Biochemist: The target is EspC, an excreted virulence factor from Corynebacterium: MSGIIIDHTQTLTALARMRADTEEQRQRHASTRPALPPTAVGRAFTDRGAAIAAMLQQVHEAGAARIDALRDTTDAAQAQVRVFGDADKQFGGELS

The starting design is an 84-residue minibinder: MEDIAEKLQRLFLKAPDDSAEDQLIRIVVVFYSAGRIDEAIEALKKIGFDVRREGDDIVVYDPIDDKEYTFSRERYERTARRLQ

Folding the sequences together gives this model.
Amino acid sequence: MSGIIIDHTQTLTALARMRADTEEQRQRHASTRPALPPTAVGRAFTDRGAAIAAMLQQVHEAGAARIDALRDTTDAAQAQVRVFGDADKQFGGELS
Amino acid sequence: MEDIAEKLQRLFLKAPDDSAEDQLIRIVVVFYSAGRIDEAIEALKKIGFDVRREGDDIVVYDPIDDKEYTFSRERYERTARRLQ
């Protein structure tokens, strides 16, 4: 039974697509920043306008942090795959 | 792939005369539909409500008007289907 062969080129291509998708998500997220005027809240929440506006900003910032974390994870995975790919080439070259 | 904050903002702008109860369940539903129901609890706390979970129910107490609202799972699931 041969070992598992990881296609590092296919994996790097998939991670690059994920990174591009994440960047599109980041740009869309940045362009949809909430700007609810505190006075635009419903009549039932008149006394909570500032708190609601602040909560919307915090939810949006948490979303941005999630997108940044996904990008950082993808970048780390790409780096690790490149390390494995270089080791495989070096080992294979020395044996052939 | 509209983010939760944008959905919530739109709900506040579209229904300025809705009751507190109607607005609260819509907040719960936005988070529920995104698979992030526990974040609804934190969001509601940030805007001044006392919020707890009792099983699948979300219980919201408004200390300003001394009113309590209970949103059963059946209720917020039904509301989510209606709002799409």
């Amino acid at each position: 039974m041969s070992g598992i062969i990881i296609d590092h080129t296919q994996t790097l291509t998939a991670l690059a697509r994920m990174r591009a998708d994440t960047e599109e998500q980041r740009q869309r997220h940045a362009s949809t920043r909430p700007a609810l005027p505190p006075t635009a809240v419903g009549r039932a929440f008149t006394d909570r306008g500032a708190a609601i506006a602040a909560m919307l900003q915090q939810v949006h910032e948490a979303g941005a942090a999630r997108i940044d974390a996904l990008r950082d994870t993808t970048d780390a995975a790409q780096a690790q795959v490149r390390v494995f790919g270089d080791a495989d080439k070096q080992f294979g070259g020395e044996l052939s | 792939m509209e983010d939760i904050a944008e959905k919530l903002q739109r709900l506040f702008l579209k229904a300025p005369d809705d009751s507190a109860e109607d607005q609260l369940i819509r907040i719960v539903v936005v988070f529920y539909s995104a698979g992030r129901i526990d974040e609804a609890i934190e969001a509601l706390k940030k805007i001044g409500f006392d919020v707890r979970r009792e099983g699948d129910d979300i219980v919201v107490y408004d200390p300003i008007d001394d009113k309590e609202y209970t949103f059963s799972r059946e209720r917020y699931e039904r509301t989510a289907r209606r709002l799409q």

Where does it sit?

Structural biologist: Against the target's loop from Thr32 to Arg48 and the flanking helices. There the target offers hydrophobic Leu36, Phe45, Ile52, Met55 and Val59, along with charged Arg43, Arg48 and Arg66. All structures and binding outcomes here are computational estimates, not measurements.

Biochemist: How does isoleucine in place of Ala5 stack up against the start?

Structural biologist: Roughly level in predicted binding. In the binder's first helix, Ala5 touches the target's Val59 and His60. Isoleucine also reaches target Pro34 and Leu56, but neighbouring binder residues lose contacts, perhaps cancelling the gain. Alanine stays.

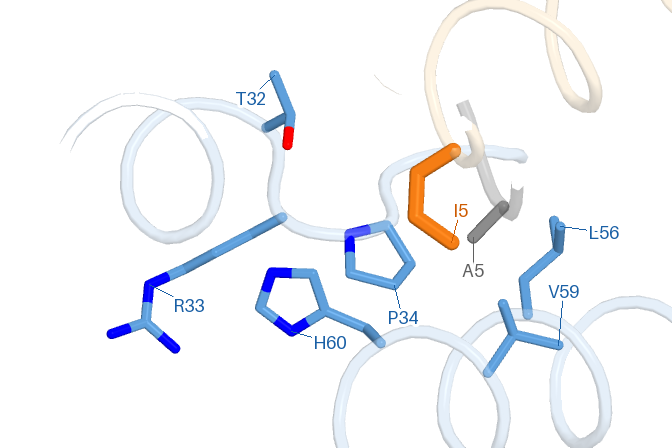
Isoleucine (orange) in place of Ala5 (gray), with target residues including Pro34, Leu56, Val59 and His60 in blue. Throughout, dashed lines are the polar contacts of just the one model drawn; the text follows the consensus of the predictions, so the two can differ.

Biochemist: If the design acquires valine in place of Asp18, which way does binding move?

Structural biologist: Upward, the prediction says, making this the current lead. Either side chain in this binder loop only grazes the target's Ala44. The substitution removes a negative charge, but the contacts don't explain the gain.

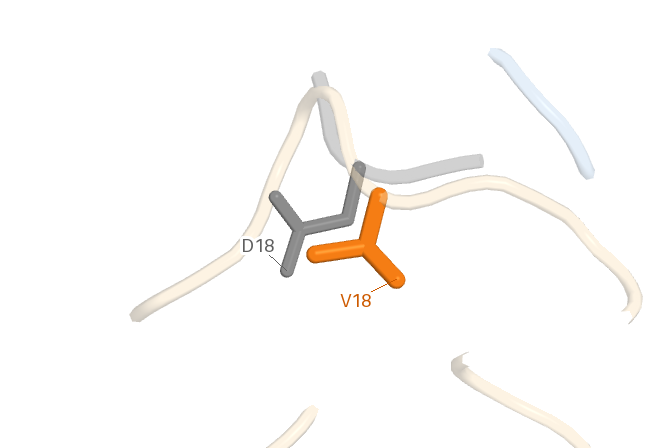
Valine in place of Asp18, with no target residue close enough to draw.

Biochemist: Would isoleucine in place of Phe12 make binding weaker or stronger?

Structural biologist: Weaker, as modelled. From the first helix, Phe12 nestles among the target's Leu36, Val41, Phe45 and Ile52, of which isoleucine keeps only Val41. Despite new contacts elsewhere, the smaller side chain seems to underfill this hydrophobic pocket, so phenylalanine stays.

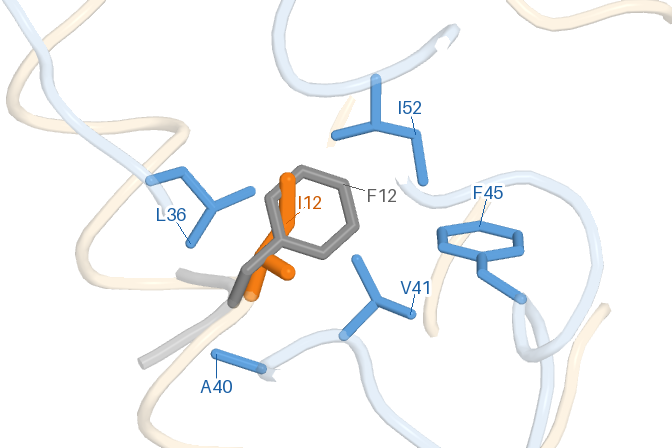
Isoleucine in place of Phe12, with target Leu36, Val41, Phe45 and Ile52.

Biochemist: Would valine in place of Phe12, plus aspartate in place of Ala20, be a step backward?

Structural biologist: Yes, predicted binding worsens greatly, and no reliable pose emerges. Valine probably leaves the pocket underfilled, while aspartate puts a charge where Ala20, in the second helix, touches the target's Phe45. Either could be responsible, and neither is kept.

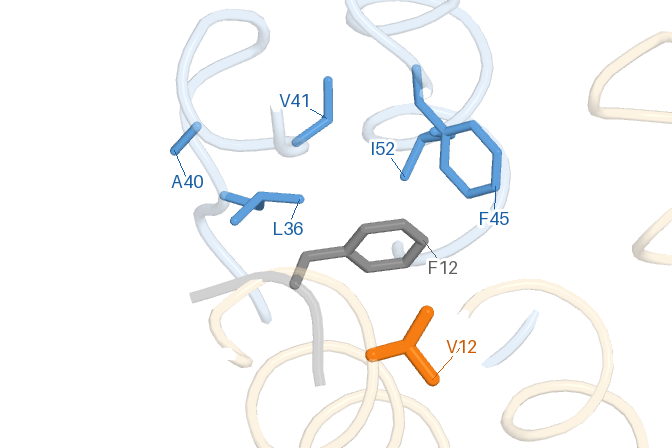
Valine in place of Phe12, laid onto the earlier design's pose beside target Leu36, Val41, Phe45 and Ile52.

Biochemist: Is the variant with isoleucine in place of Gln9 a poorer binder than the current lead?

Structural biologist: Yes, it is predicted to be far poorer and cannot be placed with confidence. Gln9, in the first helix, hydrogen-bonds to the backbone of the target's Ala35 and Leu36. A hydrocarbon side chain cannot do that, which likely costs an anchor. Glutamine stays.

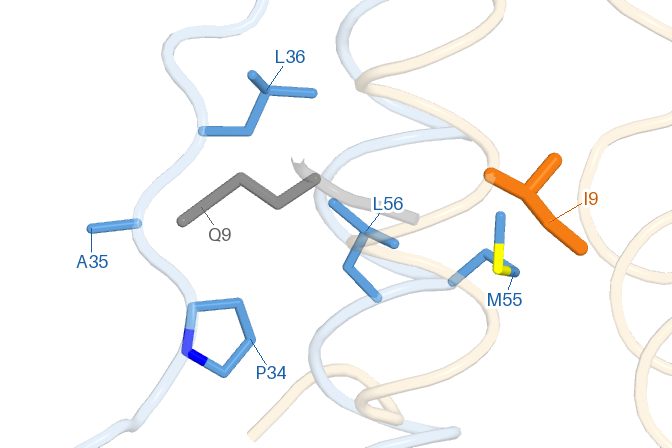
Isoleucine in place of Gln9, overlaid on the earlier pose near target Pro34, Ala35 and Leu36.

Biochemist: How does asparagine in place of Gln9, with proline in place of Asp62, compare?

Structural biologist: Far behind in computed binding, with no dependable pose, so both are dropped. Asparagine keeps the amide but may be too short to reach the target's backbone. Proline gives up Asp62's salt bridge to target Arg48 and could distort the binder's second strand. This step cannot separate those effects.

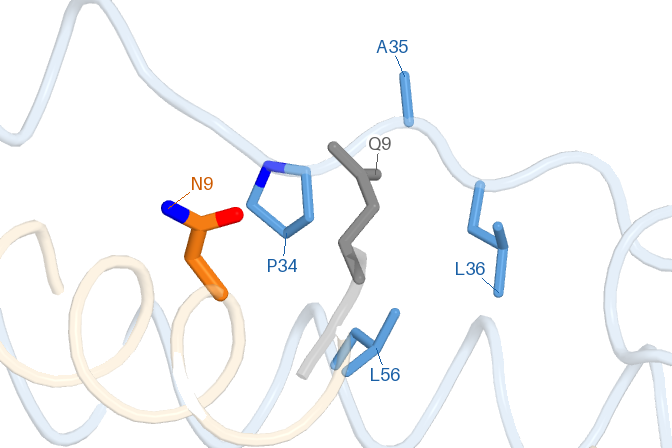
Asparagine in place of Gln9, set on the earlier pose near target Pro34, Ala35 and Leu36.

Biochemist: Suppose the current lead takes aspartate in place of Phe12 and isoleucine in place of Ala43. Where does binding go?

Structural biologist: Sharply downward in the prediction, leaving the pose uncertain. Burying a carboxylate in the hydrophobic pocket should be costly, and isoleucine may crowd the spot where Ala43, in the third helix, meets the target's Met55. Neither carries forward.

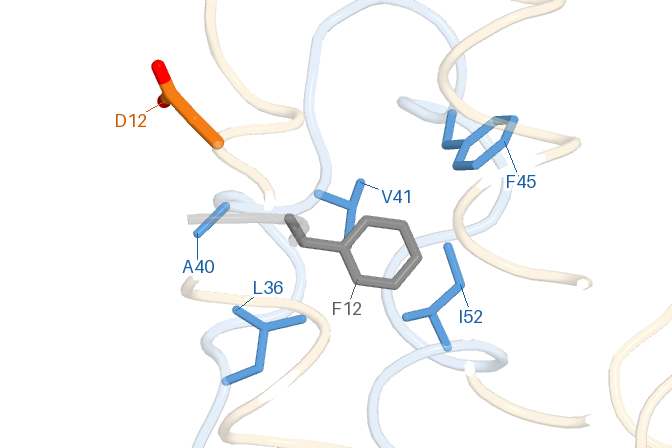
Aspartate in place of Phe12, laid onto the earlier pose among target Leu36, Val41, Phe45 and Ile52.

Biochemist: With glutamate in place of Leu13 and leucine in place of Ala43, is binding weaker or stronger?

Structural biologist: Much weaker, as computed, so the pair is dropped. The positions still touch the target's Leu36 and Met55, respectively. However, binder Gln9 loses its hydrogen bond to target Leu36, and packing against target Gln58 and Arg66 is lost. Either the new charge or the added bulk could be shifting the binder.

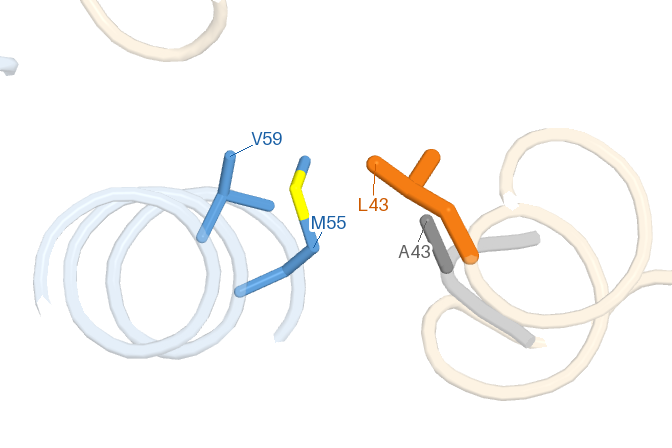
Leucine in place of Ala43, with target Met55 and Val59.

Biochemist: Would alanine in place of Val29 set the binder back?

Structural biologist: No, it is a predicted step forward and joins Val18 in the current lead. Neither residue at this second-helix position keeps steady contact with the target, so the contacts offer no explanation. An effect on the binder's own packing is possible.

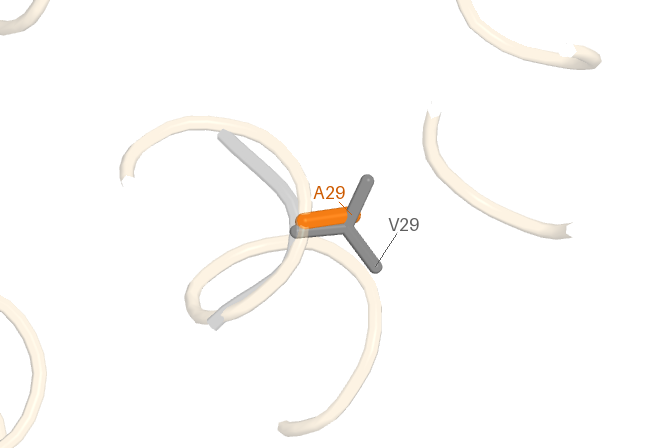
Alanine in place of Val29, with no target residue near enough to show.

Biochemist: Do leucine in place of Glu6 and glutamate in place of Arg36 make a poorer binder?

Structural biologist: No, a better one by prediction, and both enter the current lead. In the first helix, leucine keeps Glu6's contact with target Thr32 and adds Pro34. In a binder loop, Arg36 faces the like charge of target Arg66, whereas glutamate forms a salt bridge with it. Binder Phe31 also picks up target Val59. Both substitutions plausibly help, but their shares are unknown.

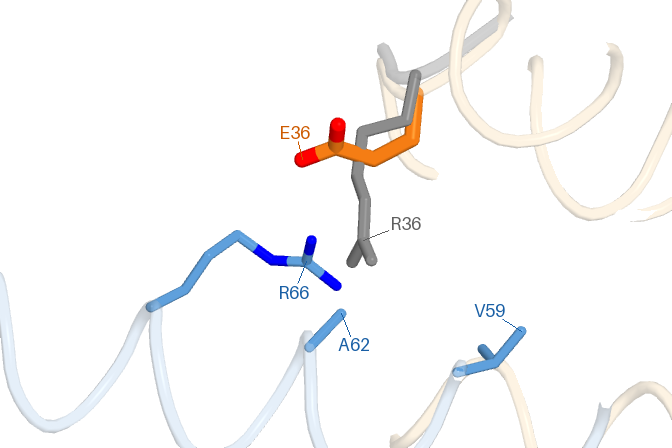
Glutamate in place of Arg36, with target Val59, Ala62 and Arg66.

Biochemist: How does aspartate in place of Leu6 stack up against that lead?

Structural biologist: Behind it in modelled binding, so leucine stays. Aspartate loses the packing against target Thr32 and Pro34, and binder Asp3 slips off target His29. A short, charged side chain seems ill suited to covering the nonpolar proline ring.

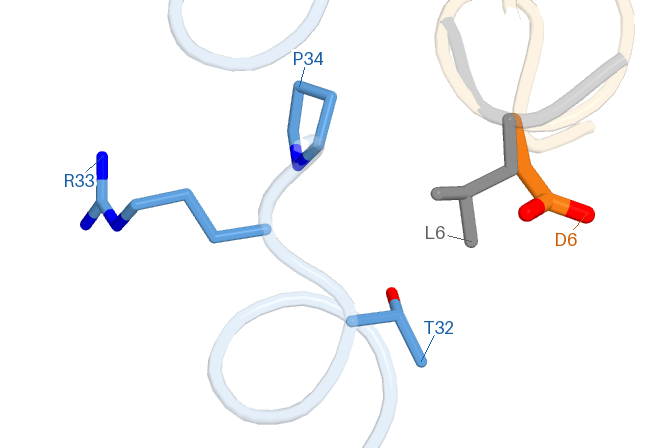
Aspartate in place of Leu6, with target Thr32, Arg33 and Pro34.

Biochemist: If the current lead acquires methionine in place of Gln23, which way does binding move?

Structural biologist: Probably nowhere; the prediction stays flat. Both side chains reach from the second helix to lie against the target's Phe45, suggesting that this contact doesn't need the amide. Glutamine remains.

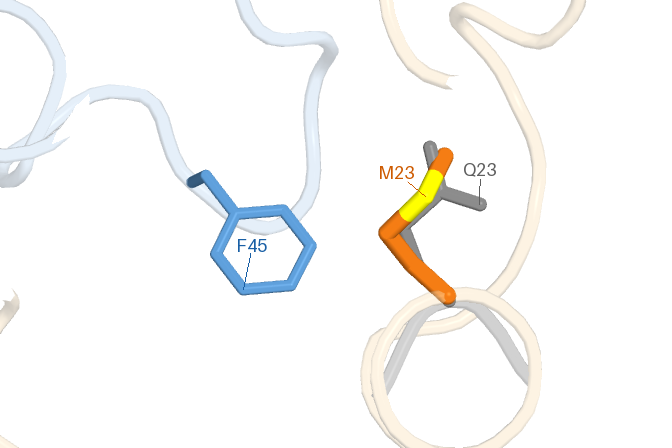
Methionine in place of Gln23, beside target Phe45.

Biochemist: Would threonine in place of Ala5 weaken binding or strengthen it?

Structural biologist: Weaken it greatly, according to the prediction. Threonine keeps target Pro34 and His60 but trades Val59 for Leu56, and binder Asp3 switches its hydrogen bond from target His60 to His29. Since the larger isoleucine is tolerated in the starting design, size alone is an unlikely cause. A hydroxyl in largely nonpolar surroundings may be the trouble. Alanine stays.

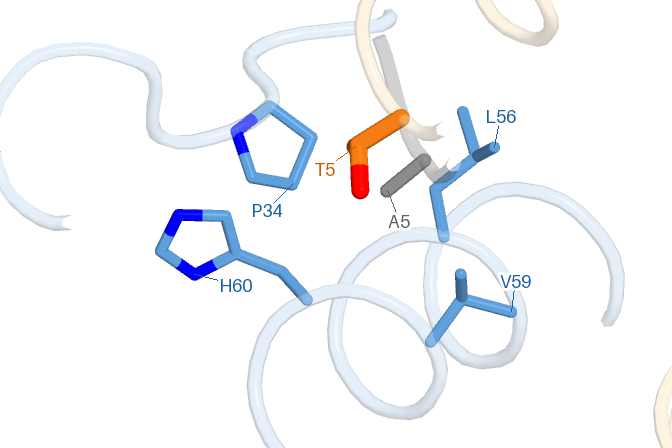
Threonine in place of Ala5, with target Pro34, Leu56, Val59 and His60.

Biochemist: Would alanine in place of Leu24, with proline in place of Ile47, be a step backward?

Structural biologist: Yes, computed binding worsens markedly. Alanine loses Leu24's contact with target Phe45, and binder Phe12 loses that ring too. Proline keeps target Arg48, Ile52 and Met55 but loses Ala51, and may disturb the third helix. The backbone hydrogen bond between binder Pro16 and target Arg43 also goes. Neither substitution can be singled out, and neither is kept.

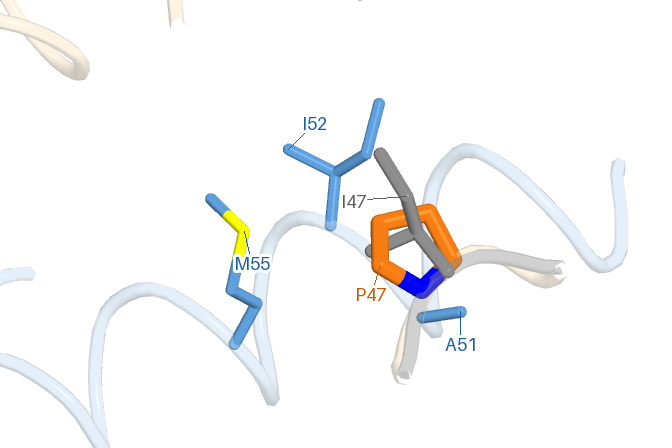
Proline in place of Ile47, with target Ala51, Ile52 and Met55.

Biochemist: Does glutamate in place of Leu13, alone, make a poorer binder?

Structural biologist: No, an equivalent one as modelled, so leucine remains. Both touch the target's Leu36 from the first helix, glutamate presumably through its methylene groups. That points to leucine at 43 as the likelier problem in the earlier pair, although the current lead has changed since.

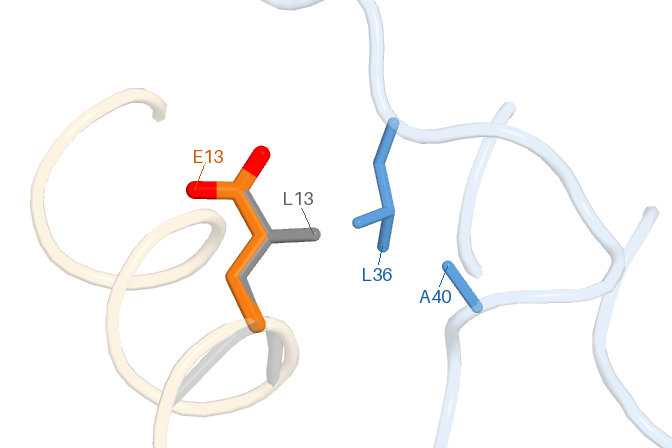
Glutamate in place of Leu13, with target Leu36 and Ala40.

Biochemist: How does leucine in place of Ile4 compare with the current lead?

Structural biologist: Roughly level in expected binding. Both isomers rest on the target's Val59 from the start of the first helix, so either hydrophobic shape seems adequate. Binder Leu8 also reaches Val59, without evident benefit. Isoleucine stays.

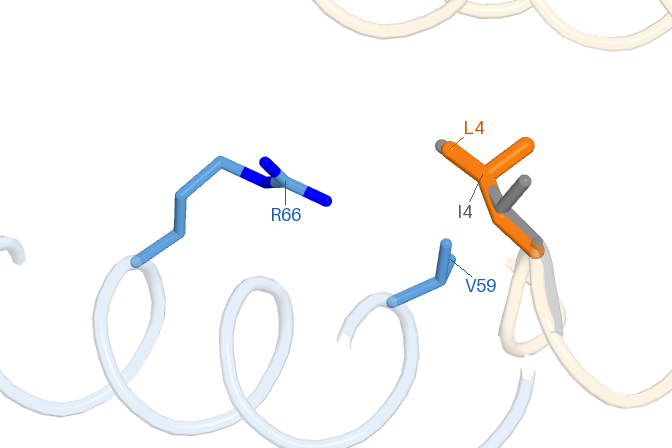
Leucine in place of Ile4, with target Val59 and Arg66.

Biochemist: Which design comes out best overall?

Structural biologist: The one carrying Leu6, Val18, Ala29 and Glu36. It is predicted to bind far better than the start, with a confidently modelled interface. Its sequence is: MEDIALKLQRLFLKAPDVSAEDQLIRIVAVFYSAGEIDEAIEALKKIGFDVRREGDDIVVYDPIDDKEYTFSRERYERTARRLQ

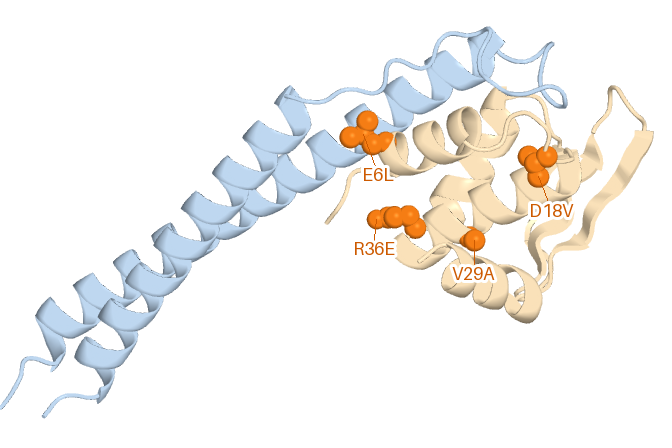
The whole final complex, with the target pale blue, the binder pale orange and side chains that differ from the start as orange spheres.

Biochemist: So what does this target want from a binder?

Structural biologist: The predictions favor a first helix with a large aromatic ring at 12 for the hydrophobic pocket and glutamine at 9 for the target loop's backbone. They prefer leucine at 6 and a nonpolar residue at 5, while 4, 13 and 23 accept the alternatives tried. Val18 and Ala29 are favored for reasons the contacts don't reveal.

Other preferences are less certain because they come from paired substitutions: a small residue at 43 against target Met55, hydrophobic packing from binder Leu24 and Ile47, and acids at 36 and 62 facing target Arg66 and Arg48. The predictions argue against shrinking Phe12, replacing Gln9, or putting threonine at 5 or aspartate at 6, and, more tentatively, against charges on the hydrophobic patch or proline in the binder's helices and strands.